# Nanobody substitutions against a 3-keto-disaccharide hydrolase domain-containing protein

The target is a bacterial 3-keto-disaccharide hydrolase domain-containing protein.

Target sequence: MLRCLNDVINVRYALSGVVLCFAAFANAQETKPSESAESAPAVRPFIDDSAPGWRSLVEADFTKVNSADDTWTWVDGVLHCTGKPVSVMRTKEPMKNFELVVEWMHEKPAGNSGVFVWTTPESIEKLTEAGKPGLPAGVEVQILDHGFTEMMKARGQKTDWFGTNGDVFAVRVKMTPFPPLSPNGSRSFPRKHLANGHGQWNQYYIRAINGEVRLWVNGEEVSGGTAIEPSEGYLCLESEGSPIQFRKLRIRQLP

Starting nanobody (VHH), with both chains numbered sequentially: QVQLVETGGGLVQAGGSLRLSCATSGFISIAYYLGWYRQAPGKERELVASISRFGIINYADSVKGRFTISRDNAKNTISLEMNSLKPDDTAVYYCNIDNYDGDDEENWGQGTQVTVSS

The predicted pose of the binder on its target:
Amino acid sequence: MLRCLNDVINVRYALSGVVLCFAAFANAQETKPSESAESAPAVRPFIDDSAPGWRSLVEADFTKVNSADDTWTWVDGVLHCTGKPVSVMRTKEPMKNFELVVEWMHEKPAGNSGVFVWTTPESIEKLTEAGKPGLPAGVEVQILDHGFTEMMKARGQKTDWFGTNGDVFAVRVKMTPFPPLSPNGSRSFPRKHLANGHGQWNQYYIRAINGEVRLWVNGEEVSGGTAIEPSEGYLCLESEGSPIQFRKLRIRQLP
Amino acid sequence: QVQLVETGGGLVQAGGSLRLSCATSGFISIAYYLGWYRQAPGKERELVASISRFGIINYADSVKGRFTISRDNAKNTISLEMNSLKPDDTAVYYCNIDNYDGDDEENWGQGTQVTVSS
């Protein structure tokens, strides 16, 4: 049980990088809806997702790959994932250049999920033919709770090869990751650890443009990669062993 | 639950070799870590060797250079090649497919006994 880590992570997010990101947001974002004073203000995204071309991704935009009937459930604008079996939910159509905003929350400590960008149709065909738990080929934008590090350390595993929430890396595709890198050079580690712990919402903003993926976590750019081939394919959400929720999935496709 | 069956243990003289094998109903290709552990009488179970989903290999210092972990995704098996065995390597050896789904109960097989005589 990793309750202590959650308390520490929760408190520290708001003060350092977010303050600078709020200053960066001041130039454009006047779109906050009128809400009652009874709720704490949400952190504003620095992207005006009401501008032309933005749309919500909804249930009709997706199809399951090897998931169970209950792996993915839409309830009141929230997409619930059980984490079982290991599988993905992919967009029905492949995408090229796009921007994506998604909020996510791990339900349990040490939770694991992710967003795959430019997932190859060939890997999806292979997964479907096999009919077994598995993940496709593409660029993974990792969603992995910090509690996983402590769990694996307790088992005696090395934990220096991953950076948890915010890693960006290739899975059976080409990519040159942005520094700082994992020891073997395969992953872009987040420059800062800005994600909140389990039970708390986080925002990813992802740009996938002309073979480059860039990731912002809670308003600050932390990781990514370039020279990605292929730079077209499905967008996927991962079911990978632990329950997670997604909400506010908004996308803008670009020429 | 994932089933784990370790084989290949036995009695061997110091300096000898053994090859351990692990059969499992779990899918090793999607596991974050695959590992071999050991437990000597009166001691805690310790990691001996592991291989991550993306090929990162880790060995305990006491076995580095003598033991080799490998996997065969097609056969869904994990192996441990053990050379230059020492009496201190005497233990029950276990494999595991590291499951990160947060379930409270750890799932271990019965293990395979390795005994190294001096």

All structures and binding outcomes here are computed predictions, not measurements.

## 1. S52Y

With S52Y, the binder's predicted hold on the target loosens sharply. In the starting design, our first reference, S52 in CDR2 sits against the target's W161. The variant has no reliable pose, so the contacts cannot show why the larger side chain fails here.

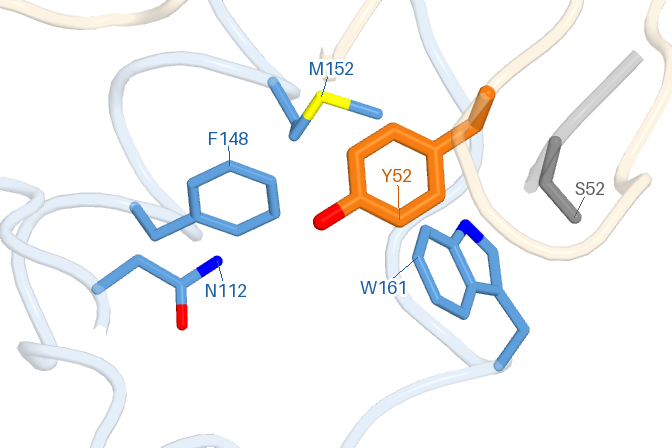
S52Y near the target's M152 and W161, with the old side chain gray, the new one orange and target residues blue. Here and below, any dashes link polar atoms that lie close in one sampled model; the text goes by what most predictions agree on, which may be fewer bonds.

## 2. Y33F

Upon Y33F, the complex is predicted to form far less readily. Y33 in CDR1 lies against the target's F148, M152, Q157 and W161, and hydrogen-bonds to W161 and the K158 backbone. No dependable pose emerges, but since only the hydroxyl is removed, its hydrogen bonding probably matters.

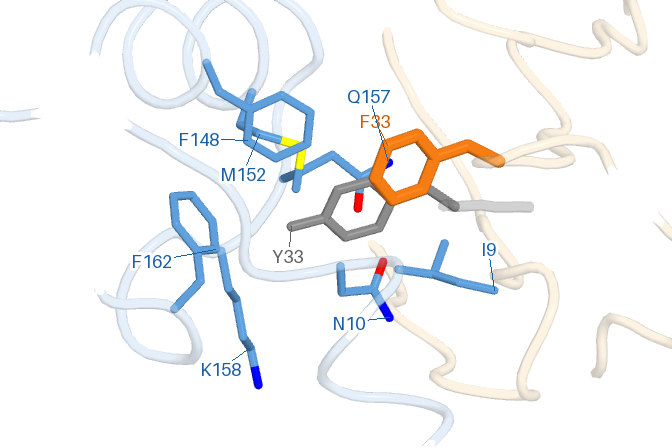
Y33F among the target's F148, M152, Q157 and K158.

## 3. N58S and Y100E

As for N58S with Y100E, the binder ends up binding much worse in the model. N58 in CDR2 rests on the target's K158, and Y100 in CDR3 on its F148. A carboxylate is a poor partner for that ring, but with two substitutions and no credible pose, neither can be singled out.

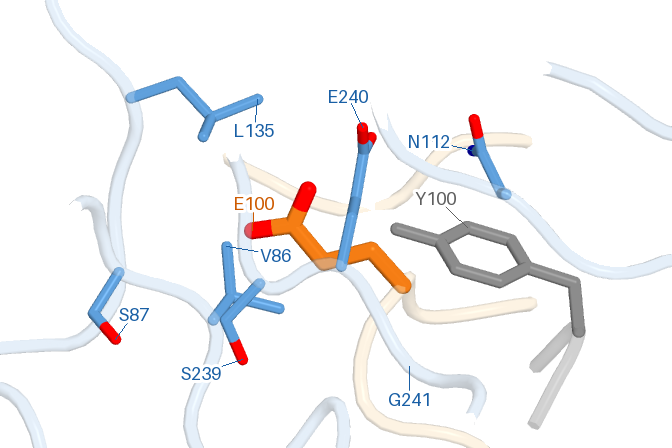
Y100E overlaid on the reference pose, near the target's V86, N112 and E240.

## 4. S50L

With S50L, the modelled hold is far looser. S50 in CDR2 hydrogen-bonds to the target's Q157. Leucine cannot make that bond and needs more room, either of which might explain why the variant finds no convincing pose.

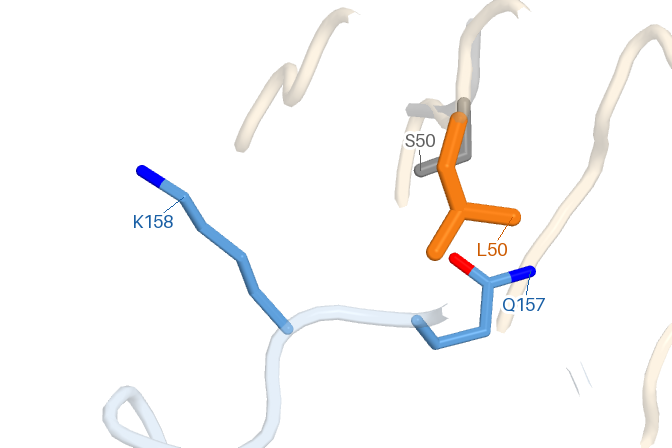
S50L overlaid on the reference pose, beside the target's Q157 and K158.

## 5. I30V and N58S

Upon I30V and N58S, the complex is predicted to form more readily. In CDR1, V30 keeps isoleucine's contacts with the target's V86 and P133 and adds G134. S58 still touches the target's K158, and the binder's D98 gains a hydrogen bond to the target's Q157.

The credit cannot be divided, though tolerance of S58 here casts suspicion on Y100E in variant 3. This becomes the reference.

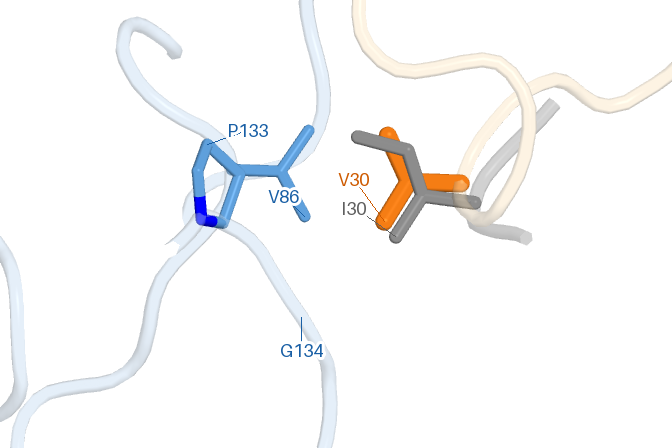
I30V against the target's V86, P133 and G134.

## 6. S29F and F54T

As for S29F with F54T, predicted binding ends up much worse, and no pose is trustworthy. S29 in CDR1 only grazes the target's P133, whereas F54 in CDR2 packs against its W161 and F169. Losing that aromatic packing is a plausible cause, but so is the added bulk at 29.

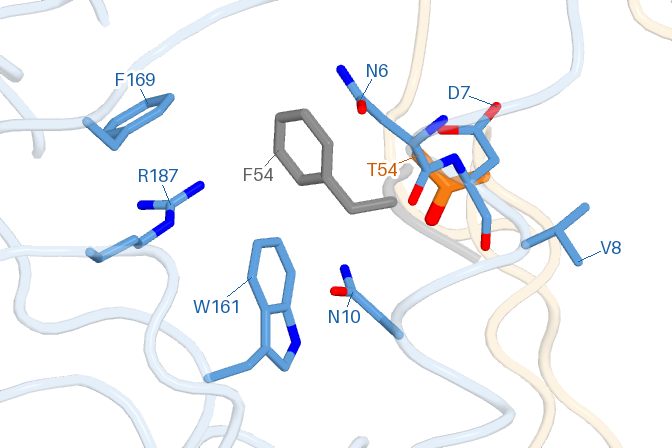
F54T overlaid on the reference pose, near the target's W161 and F169.

## 7. V30D and Y100N

With V30D and Y100N, the computed hold loosens greatly. Aspartate brings charge to the target's nonpolar V86 and P133, where valine sat. Y100 merely brushes the target's A110, G111 and E240 in this reference, so V30D is a reasonable suspect, though the variant has no reliable pose to check.

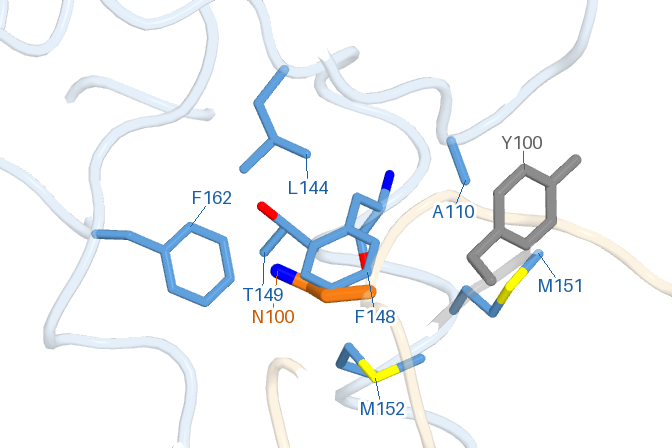
Y100N overlaid on the reference pose, near the target's A110, F148 and M151.

## 8. Y32G and Y33R

Upon Y32G and Y33R, the modelled complex forms far less readily and has no settled pose. Both CDR1 tyrosines pack against the target's F148 and W161, and Y32 also touches its L144 and hydrogen-bonds to its Q142. Removing one ring and replacing the other with a charge probably dismantles this aromatic cluster.

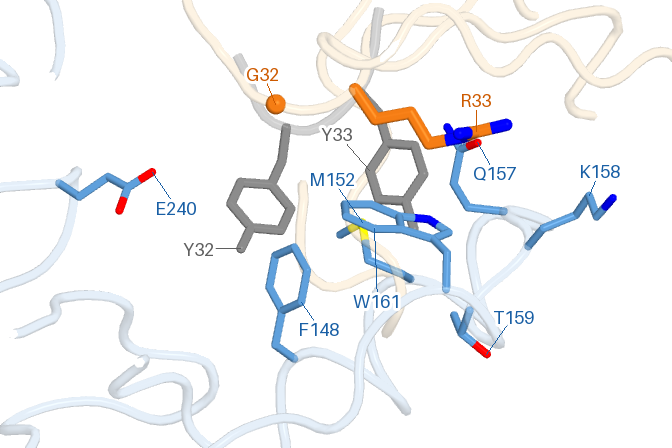
Y32G and Y33R overlaid on the reference pose, near the target's F148, M152 and W161.

## 9. Y32W

As for Y32W, the binder ends up with better predicted binding. Tryptophan keeps the target's L144, F148 and W161, adds N112 and F162, and trades the hydrogen bond to Q142 for one to E240. The binder's D103 also regains a salt bridge with the target's K84.

The larger ring seems to fill this mostly hydrophobic site more completely. W32 joins the reference.

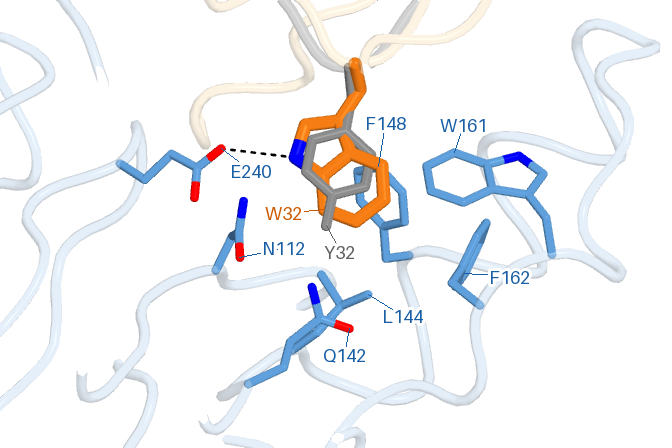
Y32W among the target's L144, F148, W161 and E240.

## 10. Y100W

With Y100W, the predicted hold is essentially unchanged. Y100 now packs against the target's A110, F148 and M151, while tryptophan only skims A110, M151 and a few neighbors. Another aromatic appears acceptable, but the extra surface buys nothing, so the reference keeps Y100.

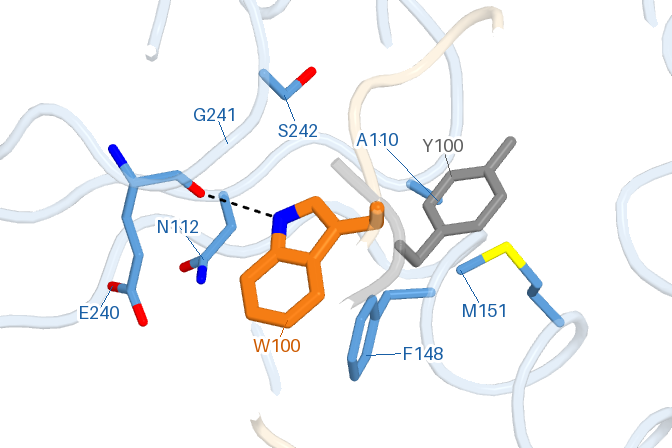
Y100W near the target's A110, F148, M151 and E240.

## 11. S52Y and D98L

Upon S52Y and D98L, the complex forms more readily in the prediction. Where serine touched only the target's W161, Y52 also packs against M152, Q157 and K158, and hydrogen-bonds to Q157 and the K158 backbone. In CDR3, position 98 gives up its salt bridge with the target's R155 and its bond to Q157, and the leucine settles against F148 and M151.

The binder's Y33 switches its hydrogen bond from the target's K158 backbone to R155, and framework Y37 bonds to the R155 backbone. The binder's W32 loses its bond to E240, and its F27 loses contact with K132.

S52Y alone fared badly in variant 1, so its value depends on context. Removing D98 may let the polar network rearrange around Y52, although positions 30, 32 and 58 have also changed since then. Both substitutions enter the reference.

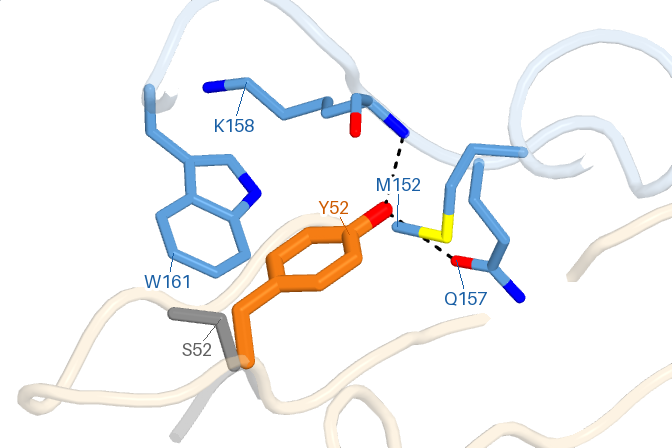
S52Y against the target's M152, Q157, K158 and W161.

## 12. V30N and Y52S

As for V30N with Y52S, the binder is expected to bind much worse. N30 loses the target's V86 and scarcely reaches P133 and G134, while S52 retains only W161. The pose shifts, and the binder's Y33 and Y37 let go of the target's R155, with Y33 returning to its earlier partners. Both substitutions shed packing, so either could be responsible.

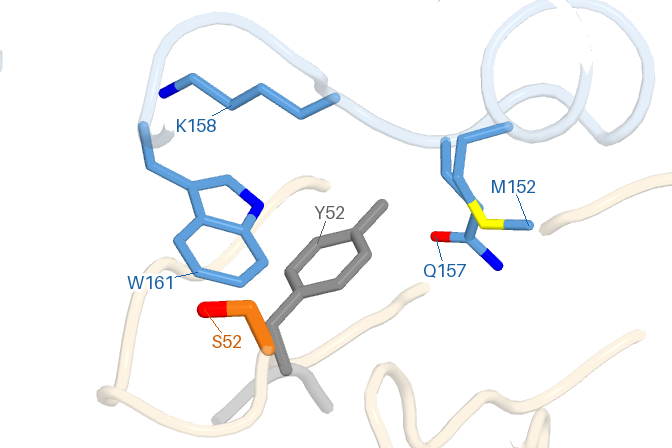
Y52S beside the target's M152, Q157, K158 and W161.

## 13. F27H

With F27H, the modelled hold stays about the same. Either ring at this CDR1 position rests on the target's P133, suggesting that a more polar flat side chain serves equally well. F27 stays in the reference.

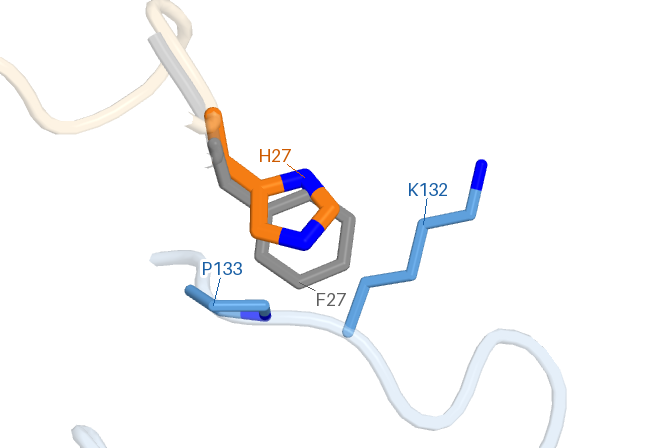
F27H next to the target's K132 and P133.

## 14. L98V

Upon L98V, the complex is predicted to form far less readily. Leucine packs against the target's F148 and M151, but valine hardly reaches M151. The pose shifts, separating the binder's Y100 from the target's V86 and the binder's E106 from R155. Both side chains are hydrophobic, so leucine's reach and shape are the likely difference.

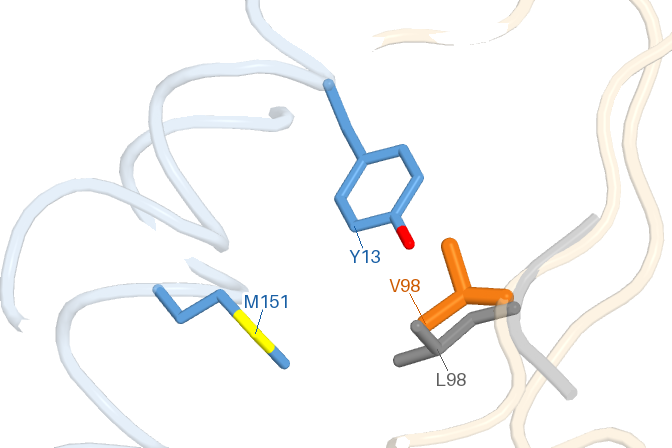
L98V near the target's M151, with the previous binder overlaid on the new pose.

## 15. N96R

As for N96R, computed binding ends up far worse. N96 in CDR3 makes only glancing contact with the target's R155. A long, positive side chain there could crowd or repel that arginine, though no dependable pose is available to confirm it.

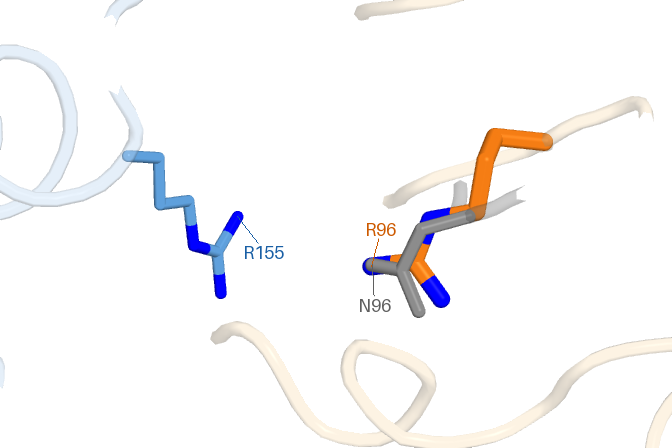
N96R beside the target's R155.

## 16. W32Y and Y52N

With W32Y and Y52N, the predicted hold loosens markedly. Y32 touches the target's F148 and E240 but loses N112, L144 and W161, while N52 keeps only W161. New salt bridges from the binder's R53 to the target's E140 and E238 apparently cannot make up for the packing lost at the two positions.

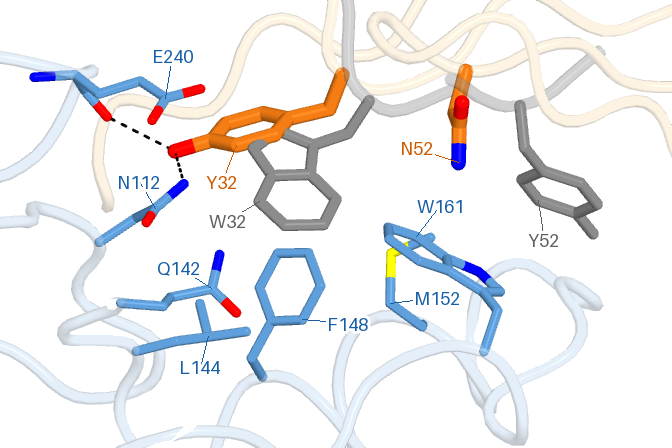
W32Y and Y52N among the target's L144, F148, M152 and W161.

## 17. F27L and Y52W

Upon F27L and Y52W, the modelled complex forms much less readily, with no credible pose. Leucine removes the ring that lay on the target's P133, and tryptophan is bulkier than Y52 and lacks its hydroxyl. Disrupted bonding to the target's Q157 and K158 is plausible, but neither substitution is tested alone.

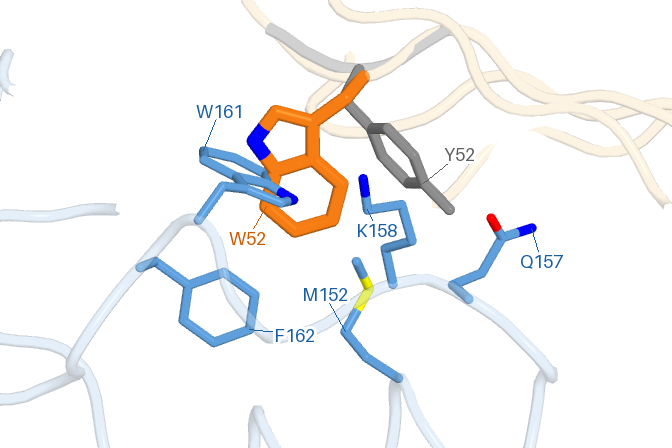
Y52W overlaid on the reference pose, near the target's Q157, K158 and W161.

## The resulting design and what the target wants

Variant 11 is the best overall, carrying I30V, Y32W, S52Y, N58S and D98L. It is predicted to bind far better than the starting nanobody, with a confidently modelled interface.

Final sequence: QVQLVETGGGLVQAGGSLRLSCATSGFISVAWYLGWYRQAPGKERELVASIYRFGIISYADSVKGRFTISRDNAKNTISLEMNSLKPDDTAVYYCNILNYDGDDEENWGQGTQVTVSS

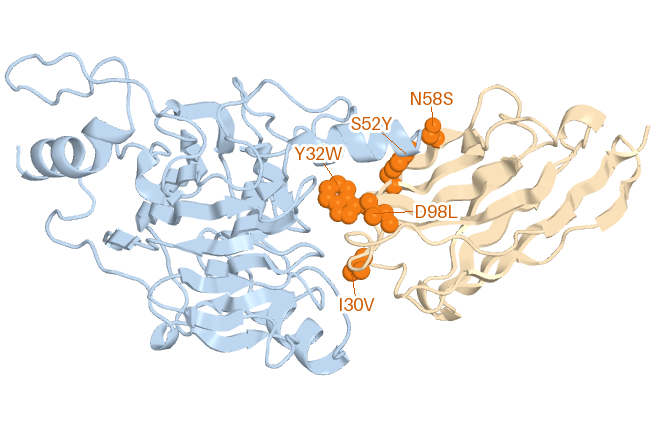
The final complex, with the target pale blue, the binder pale orange and side chains that differ from the start as orange spheres.

The predictions favor close packing on the target's hydrophobic surface around L144, F148, M151, M152 and W161. On the binder, that means tryptophan at 32, tyrosine at 33, and tyrosine at 52 together with leucine at 98. Next to this surface, the target's R155, Q157 and K158 backbone take hydrogen bonds from the binder's Y33, Y37, S50 and Y52, so those hydroxyls look worth keeping.

Around this core, the models favor keeping the binder's V30 on the target's V86 and P133, and its F54 on F169, though neither is tested alone. The binder's R53 pairs with the target's E240, and its D103 with K84 and K108. There is some latitude at binder positions 27 and 100, where histidine and tryptophan, respectively, make little predicted difference.

The clearest things to avoid, according to the predictions, are phenylalanine at 33, leucine at 50, arginine at 96 and valine at 98. Polar replacements at 30 and 100, and serine, asparagine or tryptophan in place of Y52, also fare poorly, though only ever alongside a second substitution. Y52 itself is favored only in the later background that includes L98, so treat those two as a pair.